Engineer: The target is a YodL domain-containing protein from Oscillospiraceae, possibly just one domain of it: MASLLDPQRRKQRFLLYQLELDEQNAIPFAFKDVEALKKAGYEQPPAAQYRLVWTGEIYCPTEQSDAEVLKRLFSDFSEELPEGCCGRQIALSDVIELDHEPKRTYYYVSGQNDFRQVRFSPMLAKKDRPEGI

The starting binder is a nanobody: EVQLVESGGGLVQPGGSLRLSCVGSGRLSDLRSVGWYRQAPGQEPEFLARIRSSDIIGYADSVKGRFTISRDLAKSTVYLQMDYLKPEDTAVYYCNAIPAETGEKAWGQGTQVTVSS

The two are predicted to dock like this:
């Protein structure tokens, strides 16, 4: 009788970007879905308004889709900030980069089960980390 | 109470490799996360890597690309593979675990790593 084999595993690298907010500059789509982004006049999230707040990896079954990976990331980061994160809990308007070398895909968090593929220019995002993190 | 035991430390030449093990008294599936830290004399403990029960992994910038955390659920063991070791990696290495039920960190006793010619 053939036994079930463990699924092949892959290591998925990801990056989390969050809007950099301040009291003087309201961002009309902050913490809102992709429809609010479009209503604010953006076809794509404006990367220059974002900060890279965490990088990490997740082990997942080789066949696991981006949507399934993103759901796992959202669920986990909604409960607890990862160590070394210089941002806030994951929320709507965040952008997640999945690195599928050589291709990178970017997803706008539009809901806990709603991740919309977007274009995003990571070179424009802020990457400085706050002191003491 | 979860008990943790580190092993695999020792003396290694610069550029060498070591694999540290952290064995827990319970099942890894009962832990929220397991992490590795190190402390050199007179220094604050330094976070290195953490693996969460979701298999999400984070690394400190100082060790990215050189250190790899992994786990074996069947052996109740978390590993830290350390490659391209430098004298500045010399420290006592500690694992800790956060039980899902209590949320209170448990620490191992530590294992010494010395990188020297």
């Amino acid at each position: 009788m053939a036994s079930l084999l463990d699924p092949q595993r892959r290591k998925q690298r990801f990056l989390l970007y969050q809007l950099e907010l301040d009291e003087q500059n309201a961002i009309p789509f902050a913490f809102k879905d992709v429809e609010a982004l479009k209503k604010a006049g953006y076809e794509q999230p404006p990367a220059a308004q974002y900060r890279l707040v965490w990088t990490g990896e997740i082990y997942c079954p080789t066949e696991q889709s981006d949507a399934e990976v993103l759901k796992r990331l959202f669920s986990d980061f909604s409960e607890e900030l990862p160590e070394g994160c210089c941002g806030r809990q994951i929320a709507l308007s965040d952008v997640i980069e999945l690195d599928h070398e050589p291709k990178r895909t970017y997803y706008y968090v539009s809901g806990q089960n709603d991740f919309r593929q977007v274009r995003f220019s990571p070179m424009l995002a802020k990457k400085d980390r706050p002191e003491g993190i | 109470e979860v008990q943790l035991v580190e092993s695999g430390g020792g003396l290694v030449q610069p550029g060498g490799s070591l694999r540290l093990s952290c064995v827990g008294s319970g099942r890894l599936s009962d832990l929220r996360s397991v992490g590795w830290y190190r402390q050199a004399p007179g220094q604050e403990p330094e976070f290195l890597a953490r693996i969460r029960s979701s298999d999400i992994i984070g690394y400190a910038d100082s060790v990215k690309g050189r250190f790899t955390i992994s786990r074996d659920l069947a052996k109740s063991t978390v590993y830290l593979q350390m490659d391209y070791l430098k004298p500045e990696d010399t420290a006592v290495y500690y694992c800790n675990a956060i039980p899902a039920e209590t949320g209170e960190k448990a620490w191992g006793q530590g294992t010494q790593v010395t990188v020297s010619s």

How does it sit on the target?

Analyst: Every structure and every effect on binding discussed here is computed rather than measured. Residues are numbered sequentially along each chain, not by an antibody scheme.

The binder's CDR2 loop makes most of the contacts. Its Asp55 and Ile57 pair backbone to backbone with target strand residues Tyr59 and Glu57, while Ile56 lies against a largely hydrophobic patch. Binder Arg50, Arg52 and Asp55 form salt bridges with target Glu83, Asp76 and Arg9, respectively. From the framework, Tyr37 and Phe47 also meet Glu83.

Engineer: What does Ile57→Pro do in the binder?

Analyst: Predicted affinity decreases sharply. Ile57 rests on target Tyr59 and shares a backbone hydrogen bond with target Glu57, whereas the proline design has no reliable pose. Proline lacks an amide hydrogen and restricts the backbone, which probably disrupts the strand pairing.

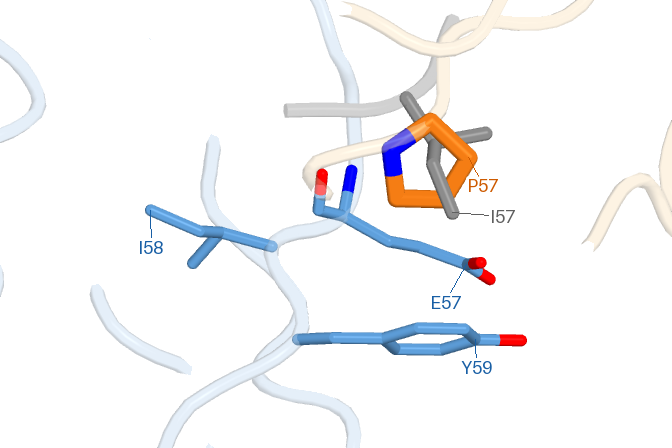
Ile57→Pro laid onto the earlier pose, with the old side chain gray, the new one orange, and target Glu57, Ile58 and Tyr59 blue. These views use one predicted model apiece and draw its polar contacts as dashes; the text counts only contacts that most of the models share.

Engineer: And Arg52→Ile?

Analyst: There is a large decrease in predicted affinity. Arg52 forms a salt bridge with target Asp76, hydrogen-bonds to the backbones of Asp76 and Glu80, and leans on Phe77. With isoleucine, the binder cannot be placed with confidence. A short, nonpolar side chain presumably offers too little to this acidic surface.

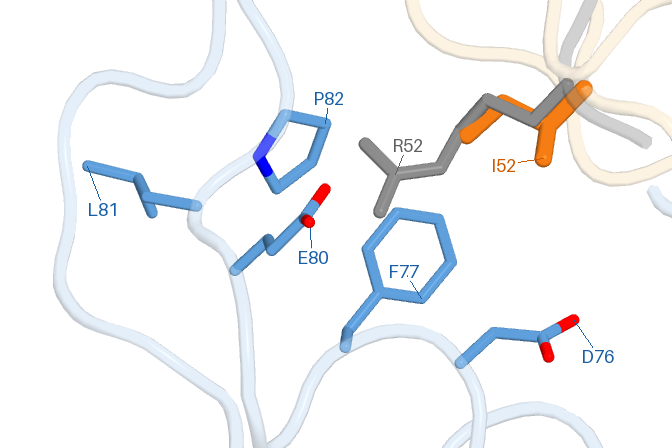
Arg52→Ile beside target Asp76, Phe77 and Glu80.

Engineer: How does Tyr59→Trp fare?

Analyst: Predicted affinity is essentially unchanged, so the starting design remains the running best. Binder Tyr59 only grazes target Glu57, and the larger ring settles against it. Binder Ile51 and Ile69 gain contacts with target Tyr59, but binder Lys64 loses its hydrogen bond to target Thr55 and sits near the like-charged Arg13. These changes may cancel.

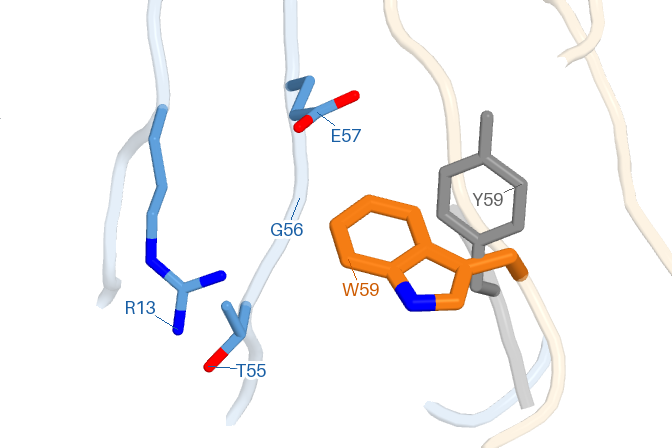
Tyr59→Trp with target Arg13, Thr55 and Glu57.

Engineer: What about Gly58→Leu?

Analyst: Predicted affinity decreases. The glycine makes only glancing contact with target Trp54, and the leucine design has no dependable pose. Leucine may fit poorly in the space available in this arrangement.

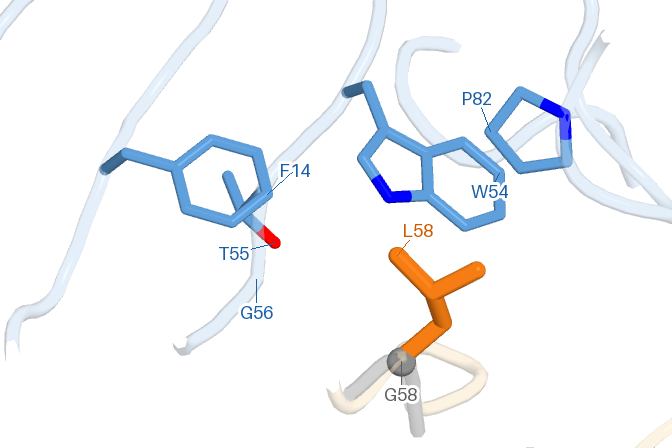
Gly58→Leu near target Phe14, Trp54 and Pro82.

Engineer: What happens with Leu28→Phe/Arg52→Tyr?

Analyst: Predicted affinity increases greatly, and this design becomes the running best. Tyr52 gives up arginine's salt bridge but still lies against target Phe77, and it hydrogen-bonds to the backbone of target Glu83. Binder Arg32, in CDR1, now pairs with target Asp76, while binder Ser54 stops packing against that residue.

Position 28, also in CDR1, has no lasting target contact before or after. The contacts therefore suggest a role for tyrosine, but the effects of the two replacements cannot be separated.

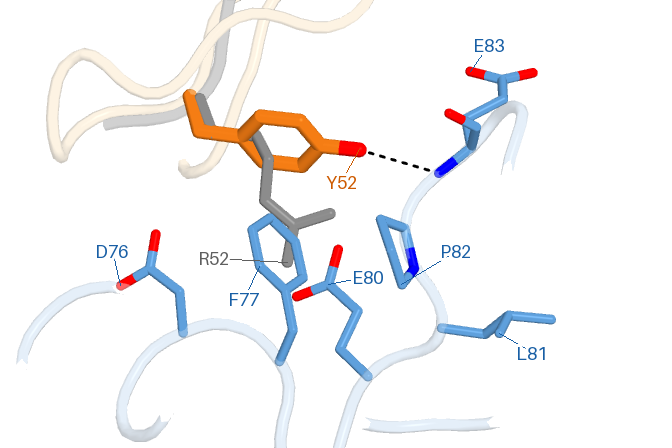
Arg52→Tyr among target Asp76, Phe77, Glu80 and Glu83.

Engineer: With that pair in place, what does Ile56→Thr do?

Analyst: It brings a steep decrease in predicted affinity. Ile56 nestles among target Phe14, Ile58, Leu73, Asp76 and Phe77, and no convincing pose emerges with threonine. Threonine keeps the branched shape but is smaller and carries a hydroxyl, probably a poor match for such a hydrophobic patch.

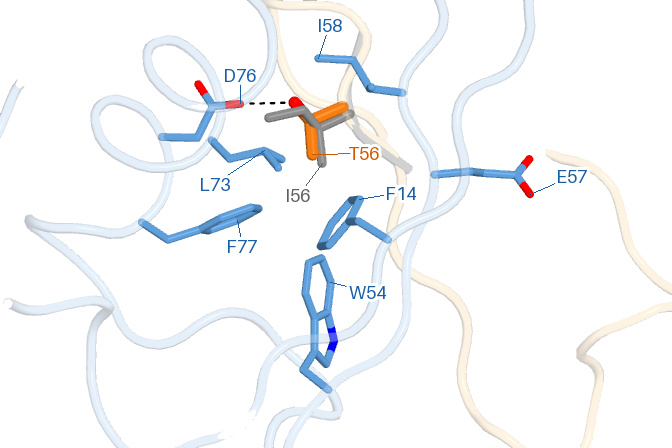
Ile56→Thr facing target Phe14, Ile58, Leu73 and Phe77.

Engineer: And Ile56→Leu?

Analyst: Predicted affinity again decreases sharply, and the pose is uncertain. Leucine matches isoleucine in size and is similarly hydrophobic, but it branches one carbon farther out. The patch around target Leu73 and Phe77 seems to select for shape as well.

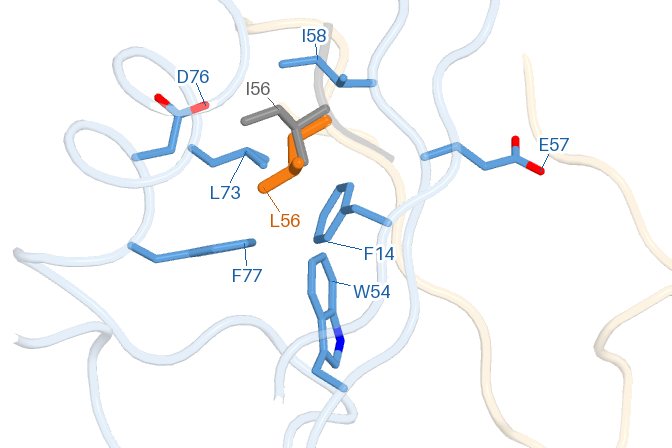
Ile56→Leu with target Phe14, Ile58, Leu73 and Phe77.

Engineer: What comes of Gly58→Ile?

Analyst: Predicted affinity increases, and the replacement joins the running best. Where glycine has no consistent contact, isoleucine packs against the target's own Ile58, and the pose shifts. Binder Arg32 now lies along target Glu79, binder Ser33 hydrogen-bonds to Glu80, and binder Tyr52 meets Asp76. Salt bridges are lost from Arg32 to target Asp76 and Glu80, and from binder Arg50 to Glu83.

The new packing apparently outweighs those losses. Leucine's different outcome here could reflect its branching, or the absence of Phe28 and Tyr52 from that design.

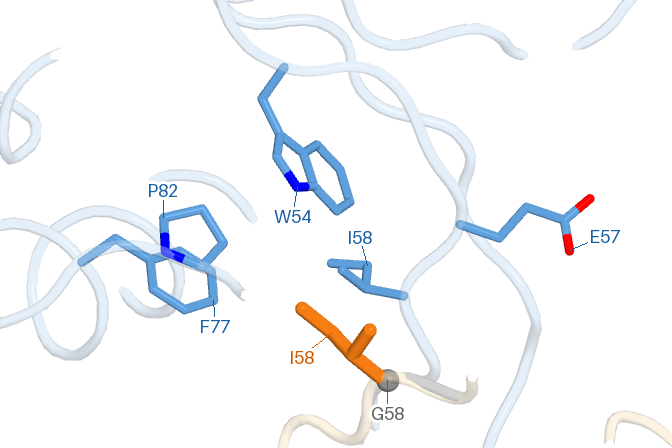
Gly58→Ile near target Trp54, Ile58 and Pro82, with the old binder laid onto the new pose.

Engineer: How about Ile57→Leu?

Analyst: Predicted affinity decreases greatly. In the running best, Ile57 touches target Arg9 and pairs with the backbone of target Tyr59. Leucine pairs with target Glu57 instead, and the binder moves. Its Arg32 regains the earlier salt bridges, but the newer contacts of Arg32, Ser33 and Tyr52 disappear. Isoleucine, whose branching near the backbone suits strands, may help hold the more favorable alignment.

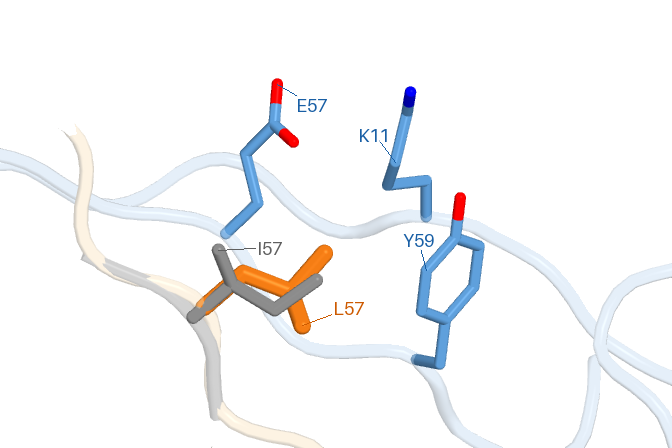
Ile57→Leu by target Lys11, Glu57 and Tyr59, with the old binder laid onto the new pose.

Engineer: What does Tyr52→Lys give?

Analyst: A large decrease in predicted affinity. The tyrosine lies against target Asp76, Phe77 and Glu80, while lysine leaves the pose unresolved. Although a positive charge complements the nearby acids, a slender, flexible chain probably cannot replace the broad ring.

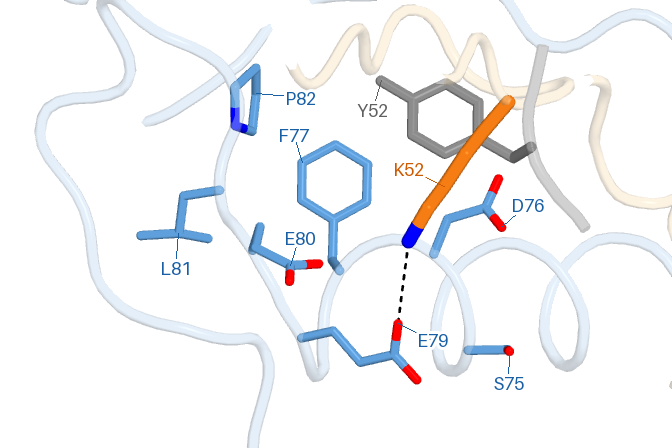
Tyr52→Lys beside target Asp76, Phe77 and Glu80.

Engineer: And Phe28→Leu/Arg32→Lys?

Analyst: Together they decrease predicted affinity substantially. Lys32 keeps the salt bridge to target Glu79 but lacks arginine's packing against it. Binder Ser54 loses its backbone hydrogen bond to target Asp76, although binder Ile58 gains contact with Phe77. Position 28 still makes no steady contact, but it could influence the loop's shape, so either replacement may be responsible.

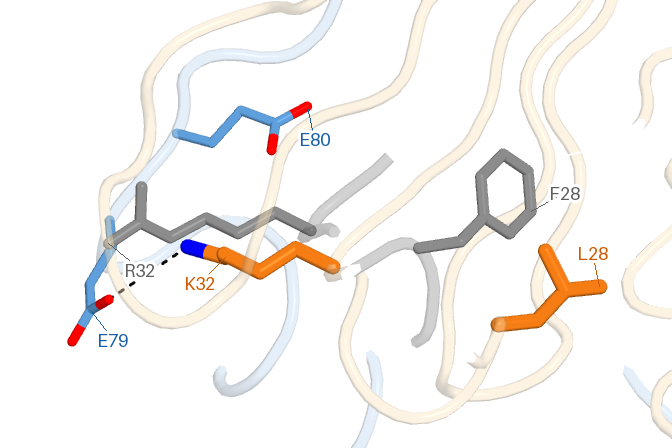
Phe28→Leu/Arg32→Lys, with target Glu79 and Glu80.

Engineer: How does Arg50→Ser/Ile56→Pro turn out?

Analyst: This design shows a sharp decrease in predicted affinity and has no trustworthy pose. In the running best, Arg50 only brushes target Glu80 and Glu83, whereas Ile56 packs against target Ile58, Cys60, Arg72 and Leu73. Proline next to the strand pairing is the likelier cause, though its effect is not isolated.

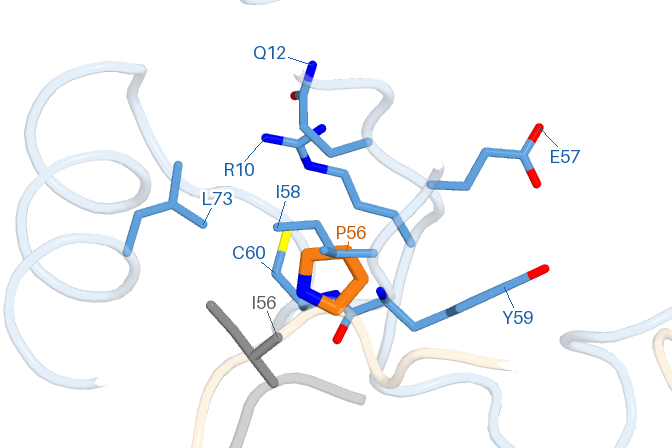
Ile56→Pro laid onto the earlier pose, near target Ile58, Cys60 and Leu73.

Engineer: What about Arg32→Asn?

Analyst: Predicted affinity decreases steeply. Arg32 both lies along target Glu79 and pairs with its charge, and with asparagine the binder's placement is uncertain. This single replacement shows that the position matters, probably because a short, neutral side chain supplies neither reach nor charge.

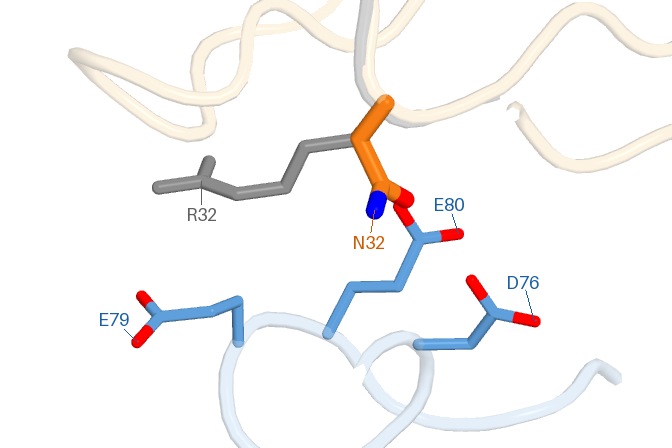
Arg32→Asn laid onto the earlier pose, with target Asp76, Glu79 and Glu80.

Engineer: What is the effect of Tyr59→Phe?

Analyst: It causes a large decrease in predicted affinity. Either ring rests on the target's Tyr59, and the one contact lost is elsewhere: the backbone hydrogen bond from binder Ser54 to target Asp76. The contacts do not explain why removing the hydroxyl costs so much.

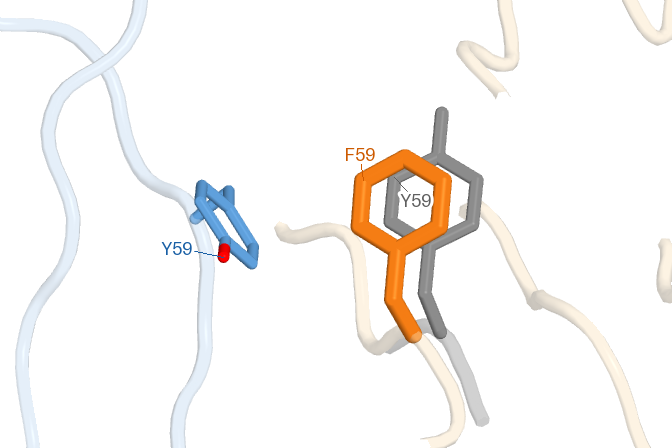
Binder Tyr59→Phe beside target Tyr59.

Engineer: And Asp55→Tyr?

Analyst: Predicted affinity decreases greatly. Asp55 holds target Arg9 through a salt bridge and a backbone hydrogen bond, and the tyrosine design finds no reliable placement. Lost negative charge, added bulk or both could account for that.

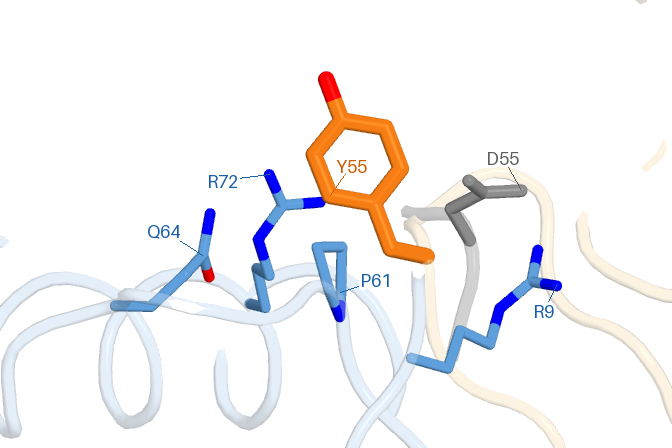
Asp55→Tyr laid onto the earlier pose, near target Arg9, Pro61 and Arg72.

Engineer: How does Ser54→Asp fare?

Analyst: The decrease in predicted affinity is large. Ser54 sits against the target helix, hydrogen-bonding to Arg72 and Asp76. Aspartate keeps the backbone bond to Arg72 but puts a negative charge beside Asp76. The pose shifts, plausibly through repulsion, and despite some new contacts the binder loses Arg32's packing on Glu79, Ser33's bond to Glu80 and Tyr52's contact with Asp76.

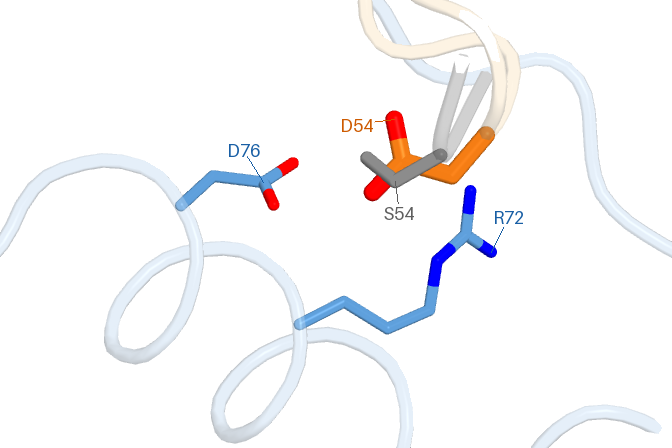
Ser54→Asp by target Arg72 and Asp76, with the old binder laid onto the new pose.

Engineer: What about Ser54→Thr?

Analyst: Here too, predicted affinity decreases sharply, and there is no clear pose. Threonine retains a hydroxyl like the one serine offers target Asp76, so its extra methyl group may be too much for the close approach to the helix.

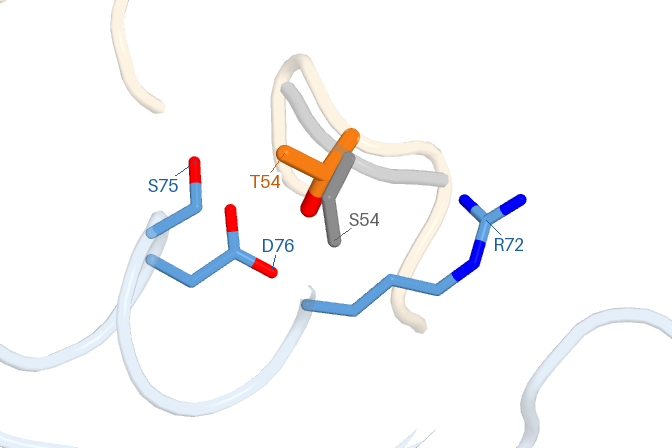
Ser54→Thr laid onto the earlier pose, with target Arg72, Ser75 and Asp76.

Engineer: What does Ser53→Arg do?

Analyst: It increases predicted affinity and is carried into the running best. Serine and arginine both only skim target Asp76, so direct contacts do not explain the gain. Longer-range attraction to the acidic surface around target Asp76 and Glu79 is one possibility.

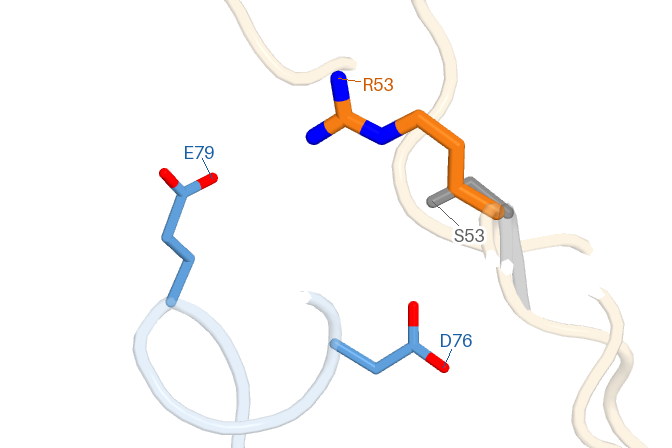
Ser53→Arg near target Asp76 and Glu79.

Engineer: Which design is best overall?

Analyst: The one carrying Leu28→Phe/Arg52→Tyr/Ser53→Arg/Gly58→Ile, which has a confidently modelled interface and a large increase in predicted affinity over the start. Its sequence is: EVQLVESGGGLVQPGGSLRLSCVGSGRFSDLRSVGWYRQAPGQEPEFLARIYRSDIIIYADSVKGRFTISRDLAKSTVYLQMDYLKPEDTAVYYCNAIPAETGEKAWGQGTQVTVSS

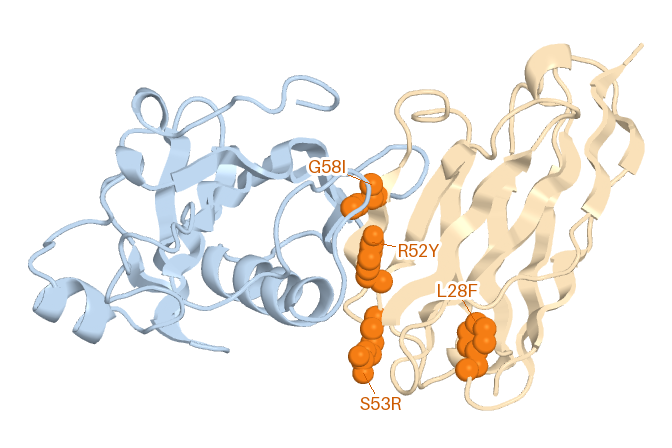
The whole final complex, with the target pale blue, the binder pale orange and the side chains that differ from the start as orange spheres.

Engineer: So what does this target want from a binder?

Analyst: The predictions favor an interface carried by CDR2, with a hydrophobic run of isoleucines. Binder Ile56 packs against target Ile58, Arg72 and Leu73, binder Ile57 pairs with the target strand, and binder Ile58 meets target Trp54, Ile58 and Pro82. On either side, they favor a negative Asp55 for target Arg9, and a tyrosine at 59, hydroxyl included, against target Tyr59.

Along the target's helix and acidic loop, the preferred binder residues are an aromatic Tyr52, a small, hydrogen-bonding Ser54, and arginines at 32 and 53. Binder Ser33 and Ile98 add contacts with Glu80, Tyr37 and Phe47 with Glu83, and Lys64 with Glu57, though no replacement tests them. Phe28 is retained, with its own contribution unknown.

The predictions argue against proline in the pairing strand, a negative charge next to target Asp76, and lysine or isoleucine at 52. They also disfavor several seemingly mild replacements: leucine at 56 or 57, threonine at 54 or 56, and phenylalanine at 59. On this surface, a side chain's exact shape appears to matter as much as its chemical class.